Student: The target is a DUF7793 domain-containing protein from Brumimicrobium, possibly just one domain of it: MKNKVEFDSPVAHIIKDERGFFLFTLKDTTSVYDLEETRQQFDFFINNSNGKPYKVLMDATGSFTFPTEEAFEYFFEHNKEVNKTAIVVTSLPMQLLMGHMLKHERTTNTKLFKSRDEAVEWLTSSLL

The starting binder is a nanobody: QVQLVESGGGLVQPGGSLRLSCAASRSLFDFLVVGWYRQAPGKERESVASHNSGGTTAYADSVKGRFTISRDNAKNTVYLQMNSLKPEDTAVYYCTTFPRETRRWSWGQGTQVTVSS

The two are predicted to dock like this:
């Protein structure tokens, strides 16, 4: 039995996957995905990455939950370029919403995928 | 709060057409995304068509070439033109929007579409 590093909130469940990324499952909830939630998520990533660049696979396939404006801004303000985030969405409205929002932020280290397998491939590629 | 009212559903024969309307209580320019979902009895909701403020549209593979999403900004109305309807298109169709300001999805009450001979 392995000890698990785990974050669990009304909004998200996050564990450290053996493949070297955080597996972030976004819950479909009426709880607000606010700034305090986002700060706690980032603290979790930093405290469990041993000072190294980290990778996040966000599985948002079952959720319509979306962060508040402040939480969204905090993410892009604190998401260092060396860290990768793959976001998996399958619903068309969420794909179009996230595509628009990410294009507006001009990010290169956060990317959308329609399948978990493609997201894992991108996160685990040789370029860290 | 955004109010959404769907209309235009009904009973139609296979191969027929229907045009669904979704009247919004606010300007469509307030929305980053507008879209249509459907839910058949005993099945999970599935997204059908969507349009974002950047001009991108997307369709489910099962409806590509048959359904068209559009909008009339002057009437604050989103449309779903459904052609070549099949029995498997039978469902309750829901309009959804994502307002820029509230950042919370709004849903209509739905309109029934039944495709049967």
């Amino acid at each position: 039995m392995k000890n698990k590093v785990e974050f669990d909130s009304p909004v998200a469940h996050i564990i450290k996957d053996e493949r070297g990324f955080f597996l972030f499952t976004l819950k479909d909830t009426t709880s607000v995905y606010d700034l305090e939630e986002t700060r706690q998520q980032f603290d979790f990533f930093i405290n469990n990455s041993n000072g190294k660049p980290y990778k996040v696979l966000m599985d948002a396939t079952g959720s319509f939950t979306f962060p508040t404006e402040e939480a969204f801004e905090y993410f892009f303000e604190h998401n260092k370029e060396v860290n990768k985030t793959a976001i998996v969405v399958t619903s068309l409205p969420m794909q179009l919403l996230m595509g628009h929002m990410l294009k507006h932020e001009r990010t290169t280290n956060t990317k959308l995928f329609k399948s978990r397998d493609e997201a894992v491939e991108w996160l685990t590629s040789s370029l860290l | 709060q955004v109010q959404l009212v769907e209309s235009g559903g009904g009973l139609v024969q296979p191969g027929g057409s229907l045009r669904l309307s979704c009247a919004a209580s606010r300007s469509l320019f307030d929305f980053l995304v507008v879209g249509w979902y459907r839910q058949a009895p005993g099945k999970e909701r599935e997204s059908v068509a969507s349009h974002n403020s950047g001009g991108t549209t997307a369709y489910a593979d099962s409806v590509k070439g048959r359904f068209t999403i559009s909008r009339d900004n002057a009437k604050n109305t989103v449309y779903l033109q459904m052609n070549s309807l099949k029995p498997e298109d039978t469902a309750v169709y829901y309009c959804t929007t994502f307002p820029r300001e509230t950042r919370r999805w709004s849903w209509g009450q739905g309109t029934q579409v039944t495709v049967s001979s």

How does it sit on the target?

Tutor: Every structure and binding outcome here comes from computation, not experiment. Numbering is sequential along each chain, with no antibody scheme.

The binder covers a largely hydrophobic patch. Its CDR1 residues Leu32 and Val33 rest on target Leu97, with Val33 also meeting Pro93. In CDR2, Ser50, Asn52, Thr56 and Ala58 spread over the target's helical Leu92, Pro93 and Leu96, while Ser53 hydrogen-bonds to target His100. In CDR3, Phe98 meets target Phe66 and Leu97, and Arg103 lies against target Thr68 and Glu69. Binder Trp105 touches target Phe64, Pro93, Met94 and Leu97 and hydrogen-bonds to the Phe64 backbone. Framework residues Tyr37, Ser47 and Trp107 also make contact.

Student: What happens in the first round, with aspartate in place of binder Ser50 and histidine in place of Phe98?

Tutor: The pair is expected to hurt badly. Ser50 sits against target Leu92, Pro93 and Leu96, and Phe98 against target Phe66 and Leu97, but the variant cannot be placed reliably. A charge and a polar ring probably suit these oily surfaces poorly, though neither replacement can be blamed alone.

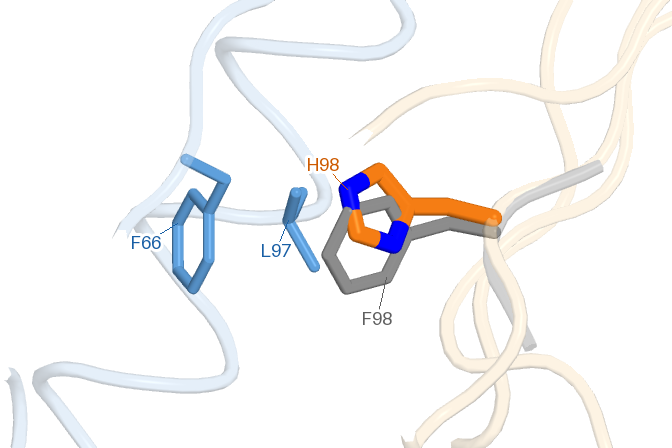
Histidine (orange) in place of binder Phe98 (gray), laid onto the earlier design's pose, with target Phe66 and Leu97 (blue). Only one of the repeated predictions is pictured each time, with dashes for its possible hydrogen bonds; a bond that most other predictions lack is treated as absent in the text.

Student: What about tryptophan in place of binder Val33?

Tutor: That is a large predicted loss. Valine lies against target Pro93 and Leu97, and with tryptophan no dependable arrangement emerges. The double ring may be too bulky for that space.

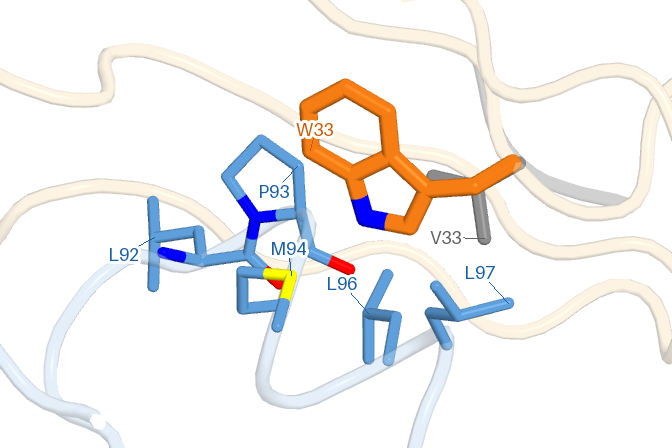
Tryptophan in place of binder Val33, laid onto the earlier design's pose, with target Leu92, Pro93, Met94, Leu96 and Leu97.

Student: And serine in place of the same Val33?

Tutor: It too is expected to hurt greatly, so the starting design stays. Again the binder's position becomes uncertain. Small, polar serine presumably cannot supply valine's nonpolar contact with target Pro93 and Leu97. Together, these rounds suggest that both size and hydrophobicity matter here.

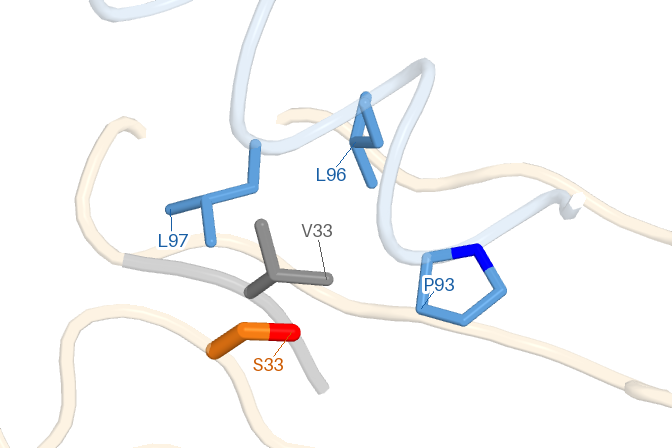
Serine in place of binder Val33, with target Pro93, Leu96 and Leu97.

Student: What does aspartate in place of binder Gly54 do?

Tutor: It gives a predicted gain and joins the best design so far. Both residues only graze target His100. Elsewhere, binder Arg103 picks up target Phe66 and a hydrogen bond to the Pro67 backbone, while target Leu96 loses its backbone hydrogen bond with binder Asn52 and its contact with binder Thr56. A small shift in seating may be responsible, but the local contacts do not explain the gain.

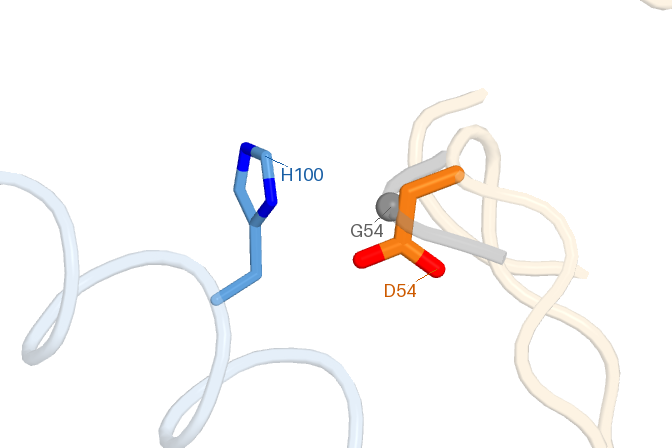
Aspartate in place of binder Gly54, with target His100.

Student: How does serine in place of Phe29, in the binder's CDR1, fare?

Tutor: Predicted binding is essentially unchanged, and Phe29 stays. Neither side chain touches the target consistently. Binder Arg104 gains a hydrogen bond to the backbone of target Thr30, with no evident benefit.

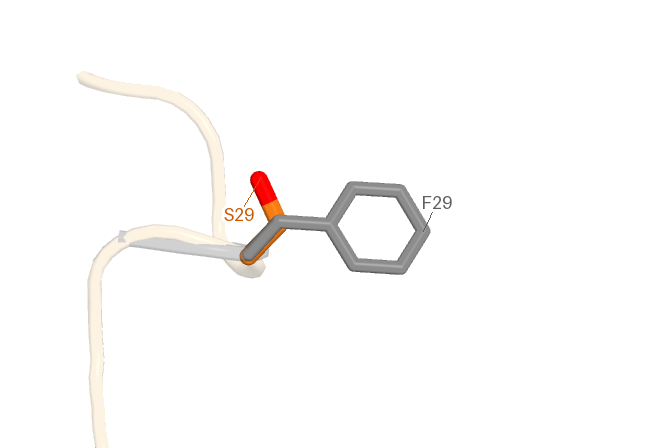
Serine in place of binder Phe29, with no target residue near enough to draw.

Student: And glycine in place of binder Ala58?

Tutor: The predicted loss is large. Alanine's methyl group rests on target Leu92 and Leu96, and without it the model finds no convincing fit. Glycine may both remove a snug hydrophobic contact and loosen the backbone.

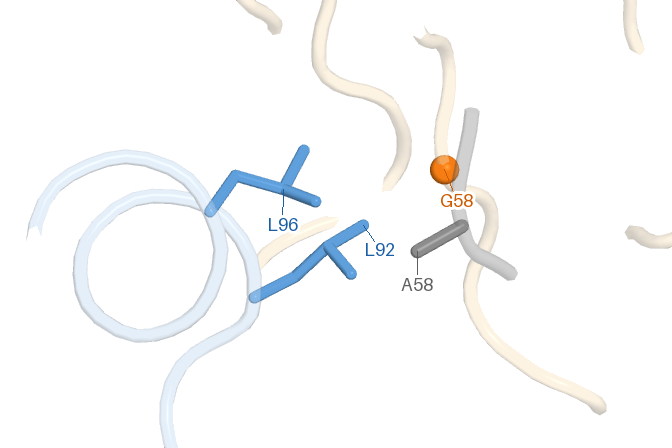
Glycine in place of binder Ala58, with target Leu92 and Leu96.

Student: What comes of leucine in place of binder Trp105?

Tutor: It is expected to hurt. Tryptophan spans target Phe64, Pro93, Met94 and Leu97, whereas leucine reaches only Phe64. Binder Tyr37 and Ser47 also part from target Ser91, although binder Arg104 settles against target Thr30. Leucine is hydrophobic but seems too small to bridge the target's loop and helix.

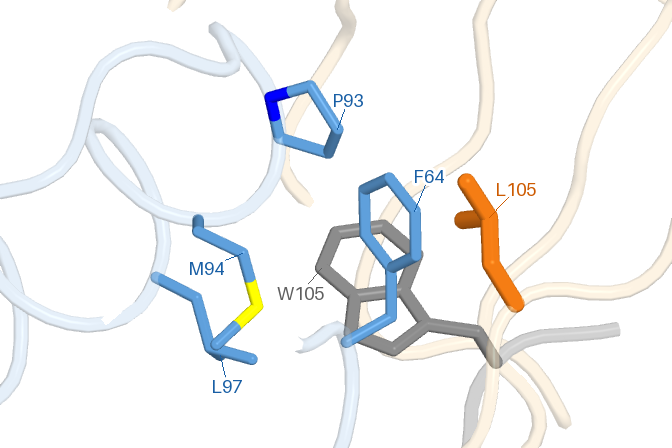
Leucine in place of binder Trp105, with target Phe64, Pro93, Met94 and Leu97.

Student: What about leucine in place of binder Asn52, together with serine in place of Pro99?

Tutor: This pair is expected to help, and both are carried forward alongside Asp54. Asn52 touches target Leu96, while the new leucine leans on target His100. Binder position 99 has no lasting contact before or after. Binder Leu32 also reaches His100, and binder Arg103 meets target Thr68. More nonpolar cover for the histidine ring could matter, as could a more flexible CDR3, but the effects cannot be separated.

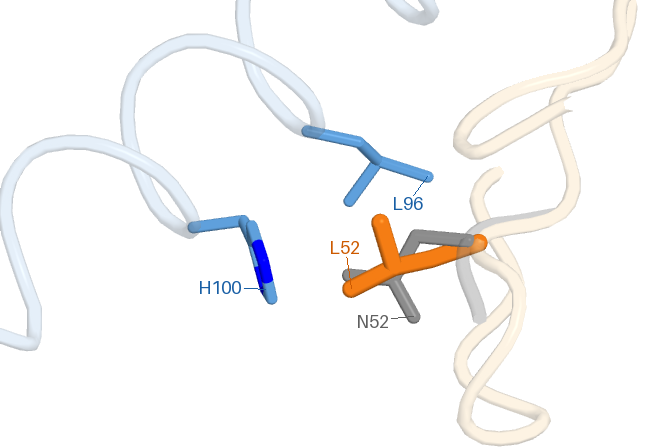
Leucine in place of binder Asn52, with target Leu96 and His100.

Student: How does methionine in place of binder Trp105 compare with that design?

Tutor: It brings a predicted loss. Like leucine, methionine keeps target Phe64 but gives up Pro93, Met94 and Leu97. New contacts in CDR2, including a hydrogen bond from Asp54 to target His100, do not compensate. A slim, flexible chain apparently cannot stand in for a broad ring.

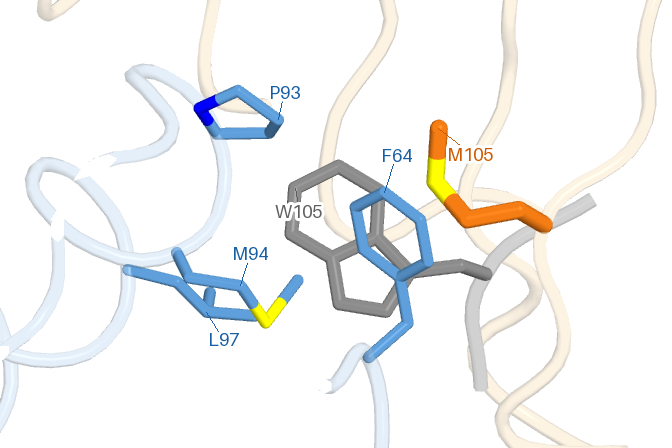
Methionine in place of binder Trp105, with target Phe64, Pro93, Met94 and Leu97.

Student: And histidine in place of binder Arg103?

Tutor: That is expected to hurt severely. Arginine runs along target Phe66, Thr68 and Glu69 and hydrogen-bonds to the Pro67 backbone. Histidine keeps Phe66 and Thr68 and bonds to the Phe66 backbone instead, but misses Glu69. Arginine's reach and positive charge probably suit that acidic residue better. Some contacts elsewhere also go, including binder Leu32 with target His100.

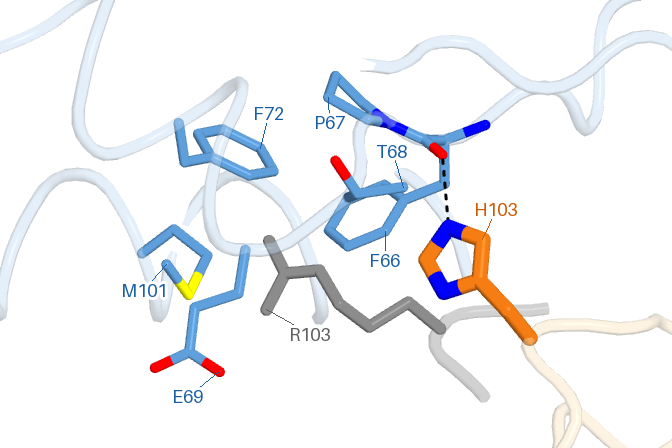
Histidine in place of binder Arg103, with target Phe66, Pro67, Thr68, Glu69, Phe72 and Met101.

Student: What does methionine in place of binder Phe98 do?

Tutor: A large predicted loss follows. Both side chains touch target Phe66 and Leu97, so those contacts alone do not explain it. Binder Leu52 gains target Leu96 and Leu97, while binder Leu32 loses target His100 and binder Val33 loses target Pro93. Perhaps the rigid aromatic ring seats the binder in a way methionine cannot.

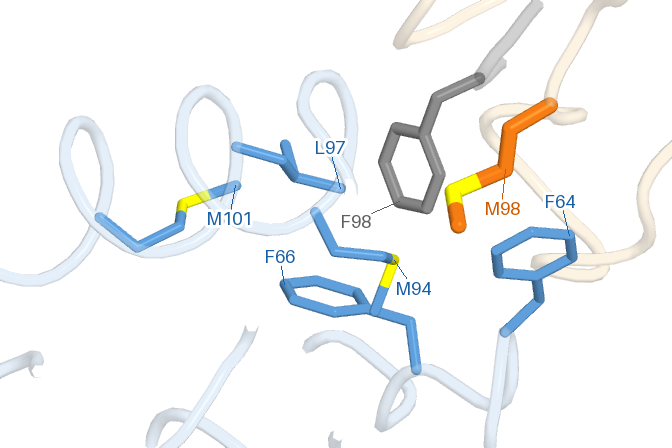
Methionine in place of binder Phe98, with target Phe64, Phe66, Met94, Leu97 and Met101.

Student: How about tyrosine in place of binder Ser50?

Tutor: This is a predicted gain, and it becomes the best design so far. Tyrosine keeps serine's contacts with target Leu92 and Pro93 but leaves Leu96, which binder Leu52 now covers. Binder Leu32 extends to target Met101, while binder Val33 loses target Pro93 and binder Tyr37 loses target Phe64 and Ser91. The ring plausibly offers the helix a broader nonpolar face, outweighing those losses.

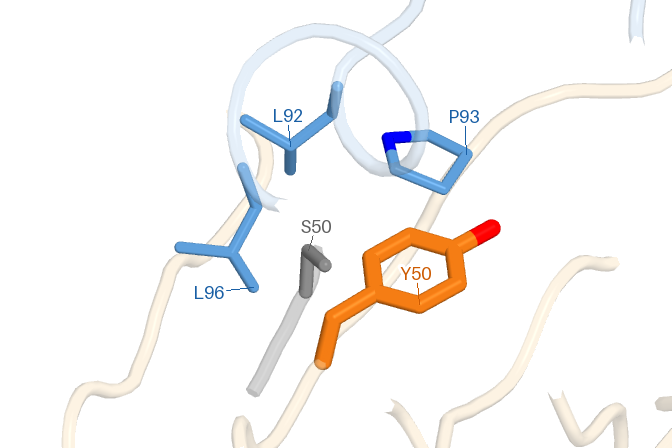
Tyrosine in place of binder Ser50, with target Leu92, Pro93 and Leu96.

Student: What happens with methionine in place of that Tyr50 and lysine in place of binder Trp105?

Tutor: Together they are expected to hurt greatly. Tyr50 covers target Leu92 and Pro93, and Trp105 the patch around target Phe64 and Met94, but the variant has no trustworthy placement. Lysine's charge on that hydrophobic patch is a likely problem, although this round cannot isolate it.

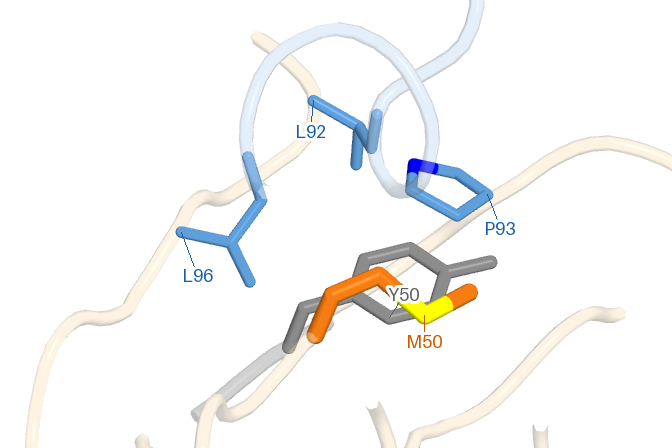
Methionine in place of binder Tyr50, with target Leu92, Pro93 and Leu96.

Student: And phenylalanine in place of binder Tyr59, with leucine in place of Arg104?

Tutor: The prediction stays about level, so neither is kept. Either ring at position 59 merely brushes target Leu92. Leucine drops arginine's hydrogen bond to the backbone of target Thr30, and binder Leu32 leaves target His100, suggesting that those contacts are dispensable here.

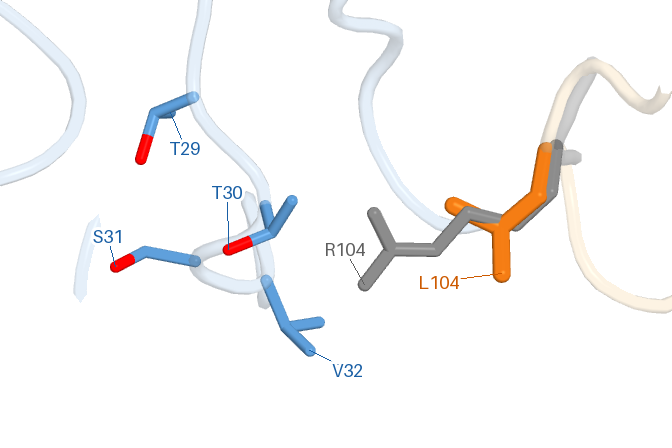
Leucine in place of binder Arg104, with target Thr29, Thr30, Ser31 and Val32.

Student: What about lysine in place of binder Arg104, alone?

Tutor: No real difference is expected, and arginine stays. Lysine keeps the charge but trades the hydrogen bond for a faint touch on target Thr30, and binder Leu32 again loses target His100. Position 104 appears tolerant.

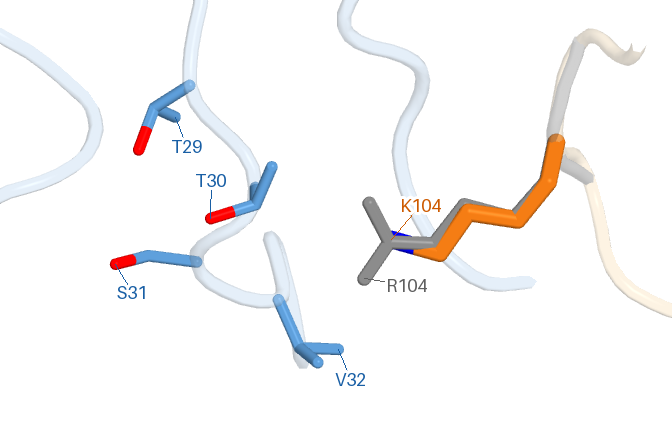
Lysine in place of binder Arg104, with target Thr29, Thr30, Ser31 and Val32.

Student: How does phenylalanine in place of binder Trp105 fare?

Tutor: It produces a large predicted loss. Phenylalanine still touches target Phe64, Pro93, Met94 and Leu97, but the hydrogen bond to the Phe64 backbone disappears, and binder Leu52 slips off target Leu96. Leucine and methionine are expected to hurt even in designs lacking that bond, so tryptophan's breadth probably matters as well as its ring NH.

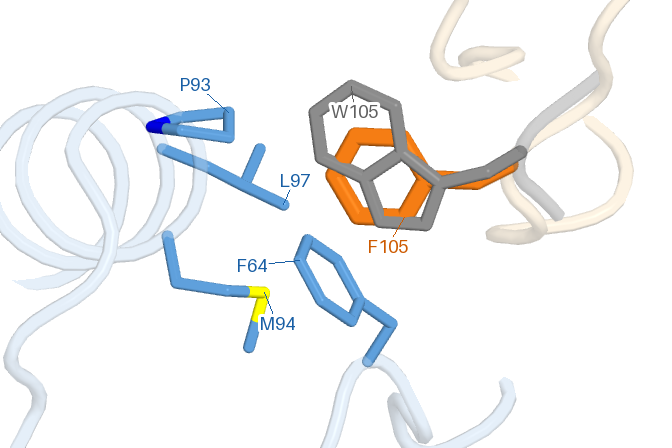
Phenylalanine in place of binder Trp105, with target Phe64, Pro93, Met94 and Leu97.

Student: Which design is best overall?

Tutor: The one carrying Tyr50, Leu52, Asp54 and Ser99, a large predicted gain over the start with a confidently modelled interface: QVQLVESGGGLVQPGGSLRLSCAASRSLFDFLVVGWYRQAPGKERESVAYHLSDGTTAYADSVKGRFTISRDNAKNTVYLQMNSLKPEDTAVYYCTTFSRETRRWSWGQGTQVTVSS

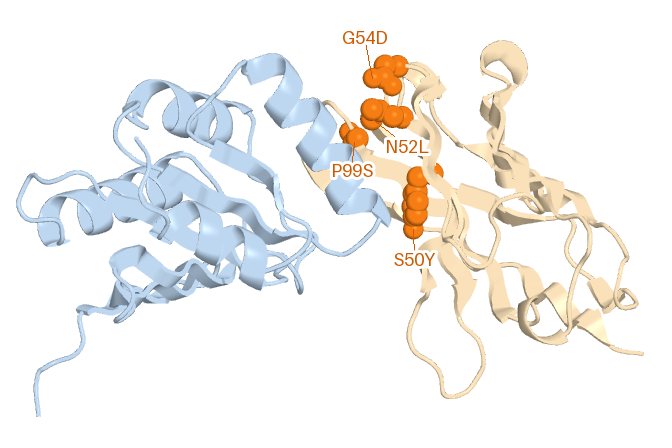
The whole final complex, with the target pale blue, the binder pale orange and side chains that differ from the start as orange spheres.

Student: So what does this target want from a binder?

Tutor: The predictions favor well-fitted hydrophobic cover over the target's helical Leu92 to Met101 and its loop residues Phe64 and Phe66. In the binder's CDR3, that means tryptophan at 105 to bridge loop and helix and phenylalanine at 98, with arginine at 103 reaching target Glu69. Along the helix, they favor compact nonpolar residues at binder positions 33 and 58 and tyrosine at 50, with Leu32 adding cover. Binder Leu52 is supported only together with Ser99, and Asp54 is favored for unclear reasons. Binder positions 29, 59 and 104 tolerate the replacements tried.

They argue against much bulkier or small polar residues at 33, glycine at 58, histidine at 103, and smaller or more flexible substitutes for the rings at 98 and 105. Charges on the hydrophobic patch also look unfavorable, though that evidence comes only from paired replacements.